Side-chain chemistry at a minibinder interface with EcfA2

A largely helical protein surface that mixes small alanines and larger nonpolar side chains with charges of both signs poses a problem of balance. A binder must displace water from it while compensating the polar groups that it covers. The surface considered here belongs to EcfA2 from Bacillales, an ATP-binding protein of an energy-coupling factor transporter, and the binder is an 88-residue minibinder.

Target sequence: MVISFEEVSYRYRDRGMSPILGLDGLHLELEEGRMIAVLGAPGSGKSTLLQHLNGLIRADEGLIRILDFRLESGDSKKVPAGLRQRVGLVFQYPEQQLFEETVERDLLFGPLNFGRSPAEAAEAVRRAASFVGLDEELLTQSPFKLSSGQMRKAAVAAVLAADPDILALDEPTASLDPASREDLMERLHGLTRTQGKTVLIVTHRLEEIVAYADEFVVIKDGQVVFQGTAKELVHRQEVLEQAGLMAPSSVRMAGKLAAQLGVQPPEMPPDAAALADWYAGQLEM

Starting binder sequence: MDKEEKKEMLELLKNPEVRKEALKIALKEIEEYAKENDLDEREVEELKKMAKSDPRFLKHIAIAGIEKSGLEEEYLQYFRNLYEKQNN

Modelled complex:
């Protein structure tokens, strides 16, 4: 267990208006070393959940445990020391926080701030840049000369350079082309597989995450309405509808092709190759 | 196309140039199928990925398009010519 929310509530205050719902008695427990998809429609509370992970916002009620840290409600001044080094947050459009003269200077800030020597920080920066696929020659350039995809990679690398145990990203593929989205998702998946890190991805797009995440959490109206595997989720039509989600295109196509053939669809969520193989096998019968 | 011609088509698709030309036919057929069945953009992309990944699926879709054209013999001869050029 690496993340625990116990009956956590939070409401945004809106200048004398009724509070805006964030989380409403949310209960959630997550295991370490996995990629976890946090899904839901806009306004569901999924980004609010992410903001609690490093104490950026503090719960009104309930208890949060992150790694060996305890975040009690109502204590706005007690962010545990070291929490923010161990939990890296990447917000939507994180490249907007790149302001240094060079990409390298932006990436060095975290390791140096947490007490690494200049030599150690330089190595951390090179490792993080290499990991996200950012060419070393780009490190000496202004971040504003990079493409949007390169800027996104640089921003993620800036967080990774501090070597967090938990990386949580809010819509990390937003506004990226399909190839760049797939590349980034594969690299983030690798953090769990090769380094044992815990990766949370907040998104409203099941299609883009279904092949990568180990566990799926669906949030609606500030509460968890589903927690489980991809296989379980894609067959829960009521959960998908409640959250404004569609089944992945492979599942939908499998259903349509099976109906056309008068047979049952494949049981597992297939990729395109598996679906094509299954379909071709039906025609040869 | 008859059963033997369909078997030949699968052999011909082992040639990359034949696959490339057959894929053009299949992609057009997929677009027409998508309109007839109100498929969304992601469902269409799924079918396209399937055609690129499996030659038997590609064969099925391409043959459907060829048969609609009425030019079965012309396409089969064209693919045979491409196949022979690559194998020299």
């Amino acid at each position: 267990m690496v993340i625990s929310f116990e009956e956590v509530s939070y409401r945004y205050r809106d200048r004398g208006m009724s509070p805006i719902l964030g989380l409403d008695g949310l209960h959630l427990e997550l295991e370490e070393g996995r990629m976890i998809a946090v899904l839901g429609a806009p306004g569901s509370g999924k980004s609010t959940l992410l903001q609690h992970l490093n104490g950026l916002i503090r719960a009104d009620e309930g208890l949060i445990r992150i790694l060996d840290f305890r975040l009690e409600s109502g204590d706005s001044k007690k962010v545990p020391a070291g929490l923010r080094q161990r939990v890296g947050l990447v917000f939507q459009y994180p490249e907007q926080q790149l302001f240094e003269e060079t990409v390298e200077r932006d990436l060095l800030f975290g390791p140096l701030n947490f007490g690494r020597s200049p030599a150690e920080a330089a190595e951390a920066v090179r490792r993080a840049a290499s990991f996200v696929g950012l060419d070393e020659e780009l490190l000496t350039q202004s971040p504003f000369k990079l493409s949007s995809g390169q800027m996104r990679k640089a921003a993620v690398a800036a967080v990774l350079a501090a070597d967090p145990d938990i990386l949580a990203l809010d819509e990390p593929t937003a506004s990226l082309d399909p190839a760049s989205r797939e590349d980034l998702m594969e690299r983030l998946h690798g953090l769990t597989r090769t380094q044992g890190k815990t990766v949370l991805i907040v998104t409203h797009r099941l299609e883009e995450i279904v092949a990568y995440a180990d566990e799926f959490v669906v949030i609606k109206d500030g509460q968890v309405v589903f927690q489980g595997t991809a296989k379980e989720l894609v067959h829960r039509q009521e959960v998908l509808e409640q959250a404004g989600l569609m089944a992945p295109s492979s599942v939908r196509m499998a259903g349509k092709l099976a109906a056309q053939l008068g047979v049952q669809p494949p049981e597992m969520p297939p990729d395109a190759a598996a679906l094509a193989d299954w379909y071709a096998g039906q025609l040869e019968m | 196309m008859d059963k033997e011609e369909k078997k030949e088509m699968l052999e011909l698709l082992k040639n990359p140039e034949v696959r490339k030309e057959a894929l053009k036919i299949a992609l057009k057929e997929i677009e027409e199928y998508a309109k007839e069945n109100d498929l969304d953009e992601r469902e269409v992309e799924e079918l396209k990925k399937m055609a690129k990944s499996d030659p038997r699926f590609l064969k099925h879709i391409a043959i459907a398009g060829i048969e609609k054209s009425g030019l079965e013999e012309e396409y089969l001869q064209y693919f045979r010519n491409l196949y022979e050029k690559q194998n020299n």

All structures and binding outcomes described here are computed predictions, and none has been measured. Each step compares a variant with the working design, the best-ranked sequence up to that point. Edits are always to the binder.

1. The first step combines Tyr33Ser, in helix 2, with Asp40Tyr, in the following loop. All told, the variant is predicted to bind the target far more weakly. In the starting design, Tyr33 hydrogen-bonds to target Gln260 and Asp40 forms a salt bridge with target Arg252. The variant cannot be placed reliably, so its contacts are unknown. Serine has much less reach than tyrosine, and tyrosine lacks the charge of aspartate, so either edit could be responsible. The starting design is retained.

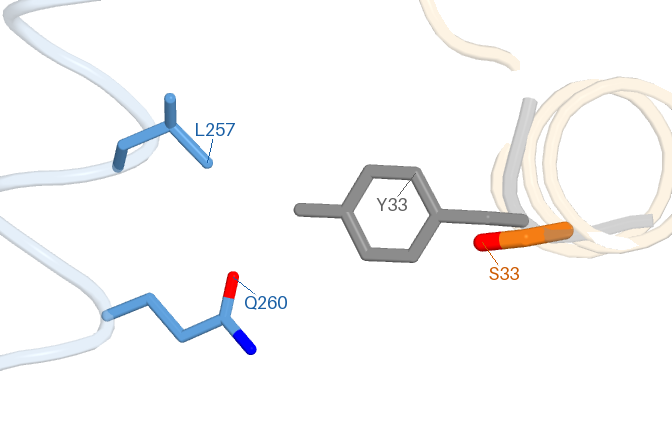
Tyr33Ser, with the variant laid onto the earlier design's pose, showing the old side chain in gray, the new one in orange and target Leu257 and Gln260 in blue. Only one of the repeated predictions is pictured each time, with dashes for its possible hydrogen bonds; some don't hold up in repeat predictions, and the text doesn't count them.

2. Under Glu46Leu and Lys59Met, predicted binding to the target is better. Glu46, in helix 3, hydrogen-bonds to target Ser249 and lies against Ser250, Met253 and Ala272. Leucine gives up the hydrogen bond but keeps the other neighbours, plausibly sparing the cost of partly burying a carboxylate. Elsewhere, binder Met50 and Ser53 draw away from target Leu257 and Ala273, respectively. Position 59, in helix 4, has no persistent contact before or after, which suggests that Leu46 matters more without isolating it. Both edits enter the working design.

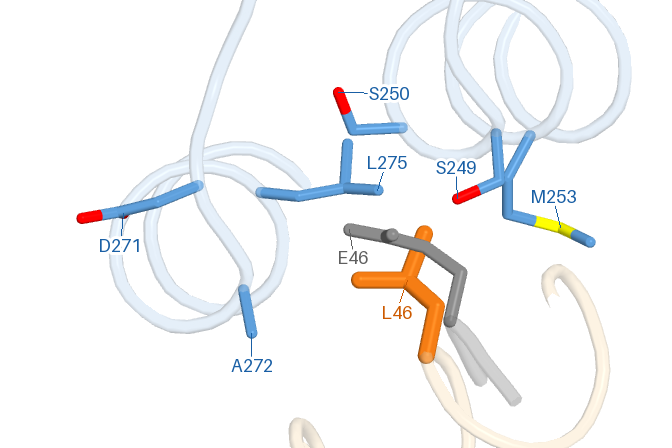
Glu46Leu with target Ser249, Ser250, Met253, Asp271, Ala272 and Leu275.

3. One would expect the variant carrying Arg42Lys and Ser53Ile, both in helix 3, to bind more tightly than the working design. Arg42 rests against target Glu207 and pairs with Glu208, but also sits near the positive Arg181, whereas Lys42 only grazes target Ser249 and Arg252. Ser53 scarcely reaches target Ala273, while isoleucine covers both Ala272 and Ala273. The gain may come from burying these methyl groups, from easing repulsion, or from both. The two edits are carried forward.

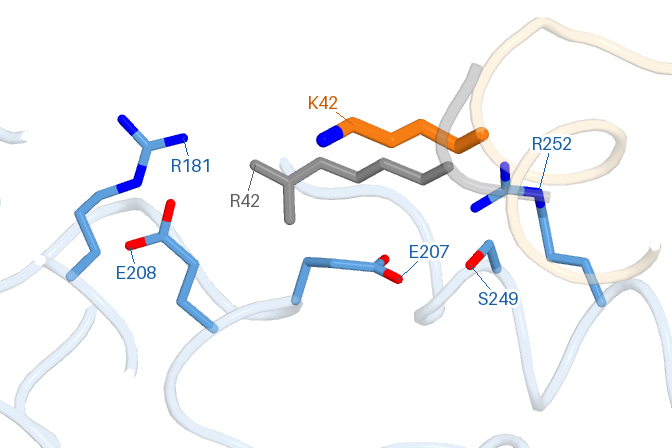
Arg42Lys with target Arg181, Glu207, Glu208, Ser249 and Arg252.

4. Leu47Thr, in helix 3, brings a predicted loss of affinity. Leucine lies against target Met253, which the shorter, more polar threonine only brushes. New contacts from binder Lys42 to target Glu207 and from binder Met59 to target Met285 do not compensate. Because the edit stands alone, it suggests that nonpolar reach toward Met253 matters, although threonine's lower helix propensity may contribute. Leu47 stays.

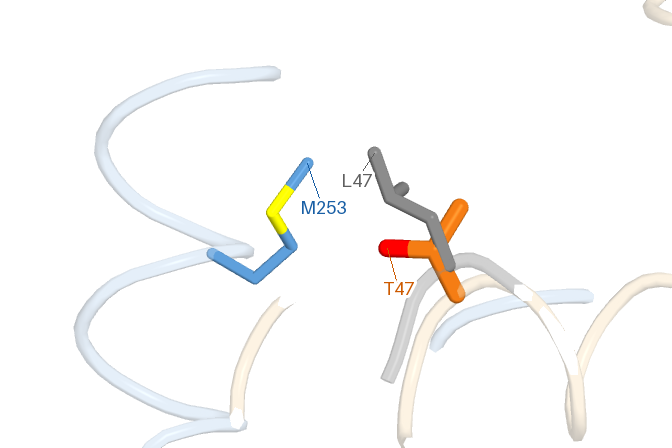
Leu47Thr beside target Met253.

5. The Ile53His mutant is expected to bind the target less avidly than the working design. Histidine makes no lasting contact where isoleucine covers target Ala272 and Ala273, and binder Phe57 loses its hold on target Ala276. Binder His60 gains packing and a hydrogen bond with target Tyr279, but the balance remains unfavorable. The alanine pair appears to suit an aliphatic partner better than either histidine or the earlier serine, and Ile53 is kept.

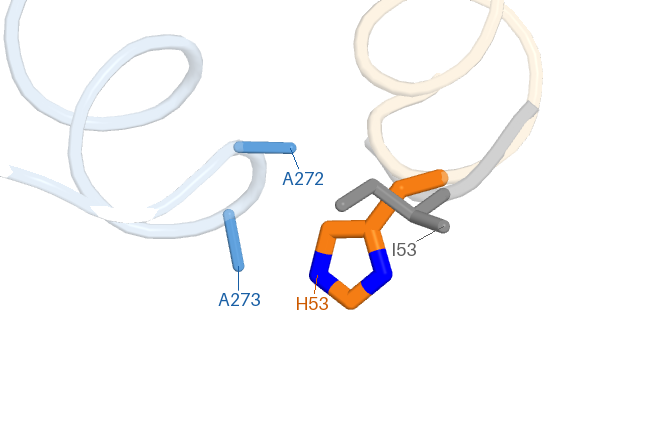
Ile53His beside target Ala272 and Ala273.

6. Against the target, Leu39Val with Leu47Val makes for a far worse binder in the prediction. From its loop, Leu39 touches target Met253 and Lys256, whereas Val39 retains only a glancing contact with Lys256. Val47 still meets Met253. Binder Ile53 parts from target Ala272, and a backbone hydrogen bond appears between binder Asp38 and target Lys256. Shortening both leucines probably thins the nonpolar cover around Met253, though their shares cannot be separated. Neither edit is adopted.

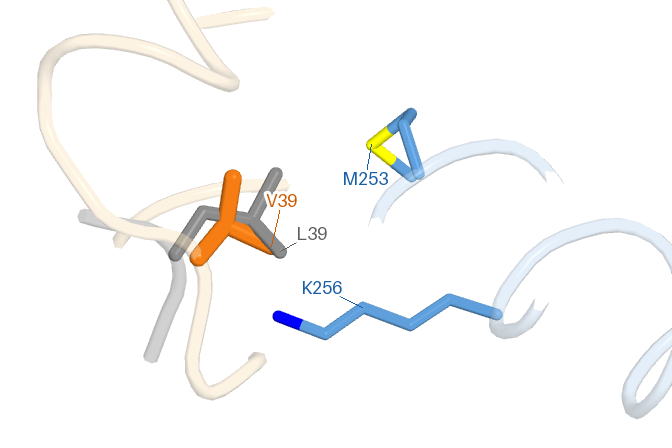
Leu39Val with target Met253 and Lys256.

7. This step pairs Leu47Gln with Asp54Leu, in the loop after helix 3. Overall, the variant is computed to bind far more weakly. Gln47 still touches target Met253, and Leu54 keeps the contact with target Ala276 while lying against Asp277 without the former repulsion. Other contacts are even added, including a hydrogen bond from binder Asn37 to target Gln260, so contacts alone do not explain the loss. One possibility is mismatched chemistry, with an amide beside methionine and a hydrocarbon beside a carboxylate. The working design is unchanged.

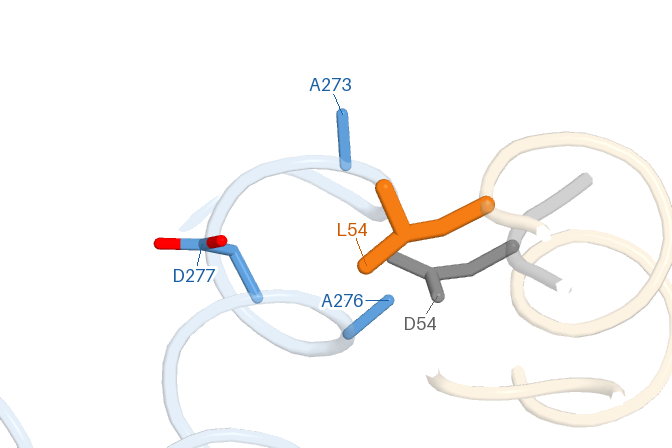
Asp54Leu with target Ala273, Ala276 and Asp277.

8. Under Asn15Thr and Leu46Val, modelled binding is essentially unaffected. Loop position 15 makes no sustained contact in either form. Valine keeps target Ser250 and Met253 and exchanges Ala272 for Ser249. Binder Ile53 and Phe57 lose target Ala272 and Ala276, respectively, while binder His60 gains target Tyr279. Position 46 thus seems to tolerate a smaller aliphatic residue, but neither edit is carried forward.

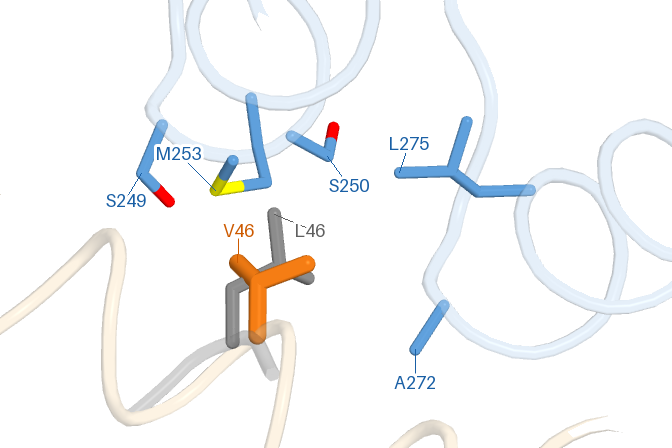
Leu46Val with target Ser249, Ser250, Met253, Ala272 and Leu275.

9. With Tyr33Phe and Glu43Gln together, one would expect far weaker binding than with the working design. Tyr33 lies against target Met253 and Gln260, hydrogen-bonding to the latter, and Glu43, in helix 3, forms salt bridges with target Arg252 and Lys256. The edits nearly preserve shape but remove a hydroxyl and a negative charge. No trustworthy arrangement of the complex emerges, so the importance of these groups is an inference, and either might dominate. Both edits are set aside.

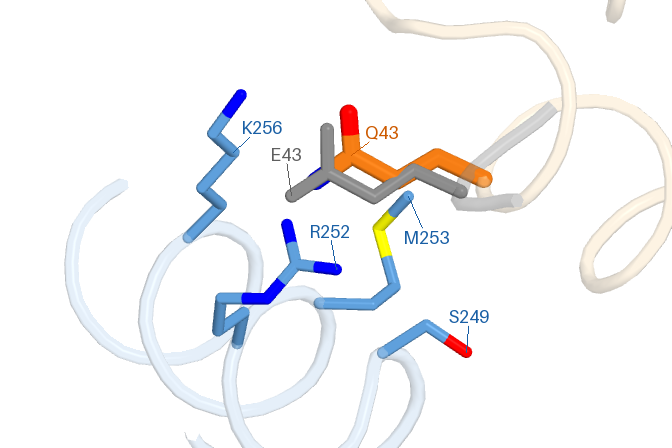
Glu43Gln with target Ser249, Arg252, Met253 and Lys256.

10. For Met50Ile, in helix 3, the prediction signals a large loss of affinity. Methionine extends across target Ala272, Leu275 and Ala276, while isoleucine misses Ala276. Binder Ile53 also loses target Ala272 and Ala273, and binder Phe57 loses Ala276, although binder Leu46 gains Leu275. Branching close to the backbone may prevent the helix from seating as closely as flexible methionine allows. Met50 remains.

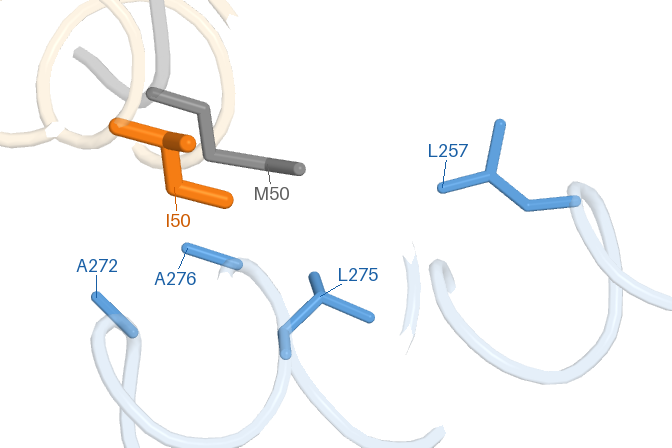
Met50Ile with target Leu257, Ala272, Leu275 and Ala276.

11. The mutant bearing Glu43Asp and Leu46Met should, by prediction, bind far less avidly than the working design. Asp43 preserves the salt bridges to target Arg252 and Lys256 and touches Met253, while Met46 keeps leucine's neighbours and adds target Ser249. These local contacts offer no explanation. Farther off, binder Leu39 loses target Met253 and binder Ile53 loses target Ala272, so the shorter acid or the longer nonpolar chain may shift the binder. Neither edit is kept.

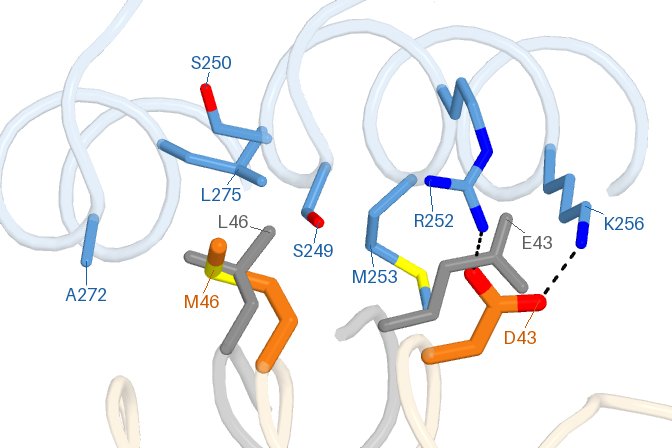
Leu46Met and Glu43Asp with target Ser249, Ser250, Arg252, Met253, Lys256, Ala272 and Leu275.

12. Phe57Asn, in helix 4, makes for a binder of about the same predicted strength. Phenylalanine leans on target Ala276 and Tyr279, whereas asparagine stays against Ala276 and hydrogen-bonds to its backbone. Binder Met50 trades target Ala272 for Tyr279, binder His60 hydrogen-bonds to that tyrosine, and binder Leu46 reaches target Leu275. These adjustments plausibly offset the missing ring. The working design retains Phe57.

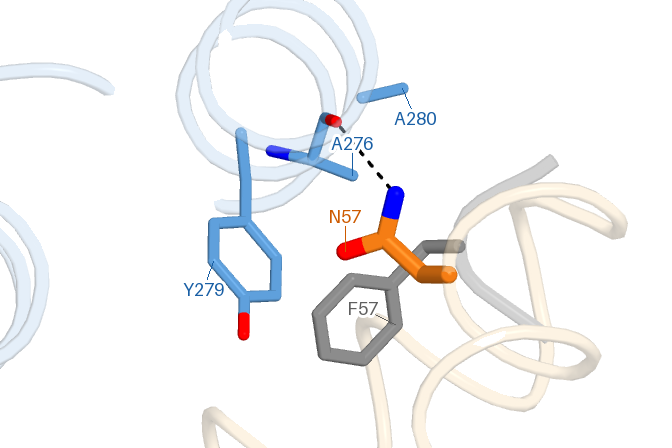
Phe57Asn with target Ala276, Tyr279 and Ala280.

13. On balance, the Asp54Asn variant is predicted to bind the target more strongly. Asp54 touches target Ala276 but holds its negative charge near Asp277. Asparagine preserves the alanine contact and donates a hydrogen bond to Asp277, and binder His60 gains contact with target Glu284. The likely benefit is that repulsion becomes attraction with almost no change in size, which the leucine of step 7 cannot offer. Asn54 joins the working design.

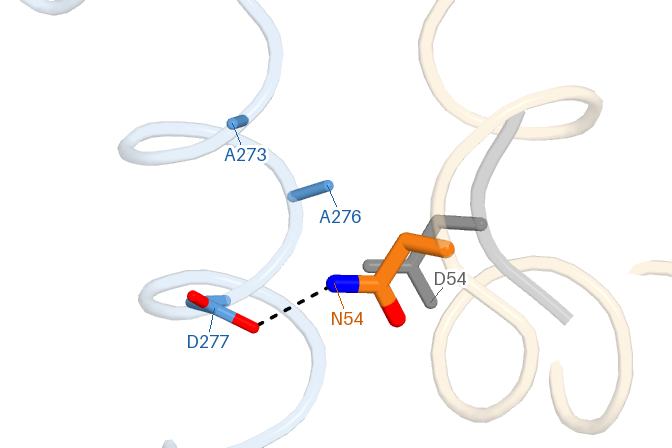
Asp54Asn with target Ala273, Ala276 and Asp277.

14. Under Phe57Ile, computed binding to the target is worse. Isoleucine keeps target Ala276 and Tyr279 and adds Ala280. Despite further gains elsewhere, binder Glu43 and Leu47 both lose contact with target Met253. Since asparagine is tolerated here, loss of the ring is an insufficient explanation, and the branched side chain may instead alter how the helices settle on the target. The edit is not adopted.

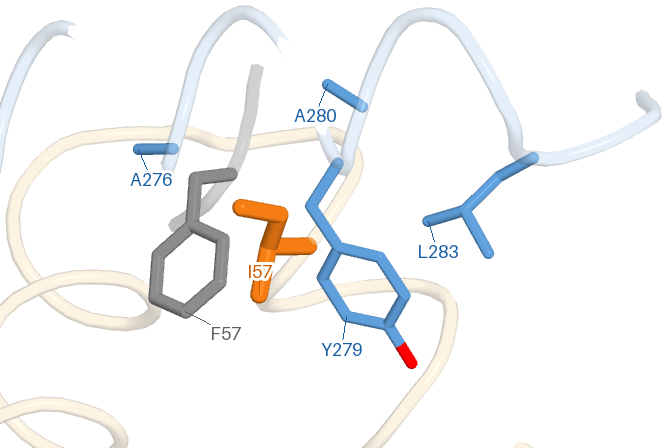
Phe57Ile with target Ala276, Tyr279, Ala280 and Leu283.

The best design overall is that of step 13, which carries Arg42Lys, Glu46Leu, Ser53Ile, Asp54Asn and Lys59Met. It is predicted to bind far better than the starting design, and its interface is modelled with confidence.

Final binder sequence: MDKEEKKEMLELLKNPEVRKEALKIALKEIEEYAKENDLDEKEVELLKKMAKINPRFLMHIAIAGIEKSGLEEEYLQYFRNLYEKQNN

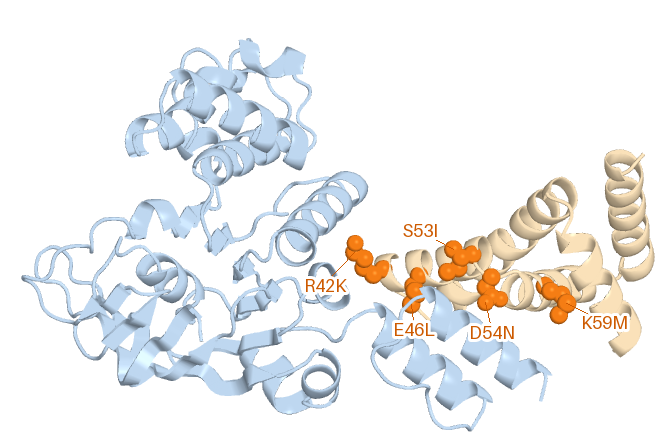
The whole final complex, with the target in pale blue, the binder in pale orange and the side chains that differ from the start as orange spheres.

The predictions favor a binder that lays a nonpolar face, chiefly from helix 3, over target Met253, Ala272, Ala273, Leu275 and Ala276. Single edits support leucine at binder position 47, flexible methionine at 50 and isoleucine at 53. Paired edits point less directly to leucine at 39 and to leucine or valine at 46. Position 57 accepts phenylalanine or asparagine more readily than isoleucine.

Around this face, the predictions favor complementary polar groups, most clearly a neutral hydrogen-bond donor at binder position 54, facing target Asp277. Paired edits also argue for keeping binder Tyr33 opposite target Gln260, and binder Asp40 and Glu43 beside the target's basic patch of Arg252 and Lys256. Binder Arg56 pairs with target Asp277 and Glu284 in the model, though no edit tests it. The predictions disfavor an acid beside Asp277, shorter or polar replacements for binder Leu47, and isoleucine at binder positions 50 and 57, where shape appears to count as well as hydrophobicity.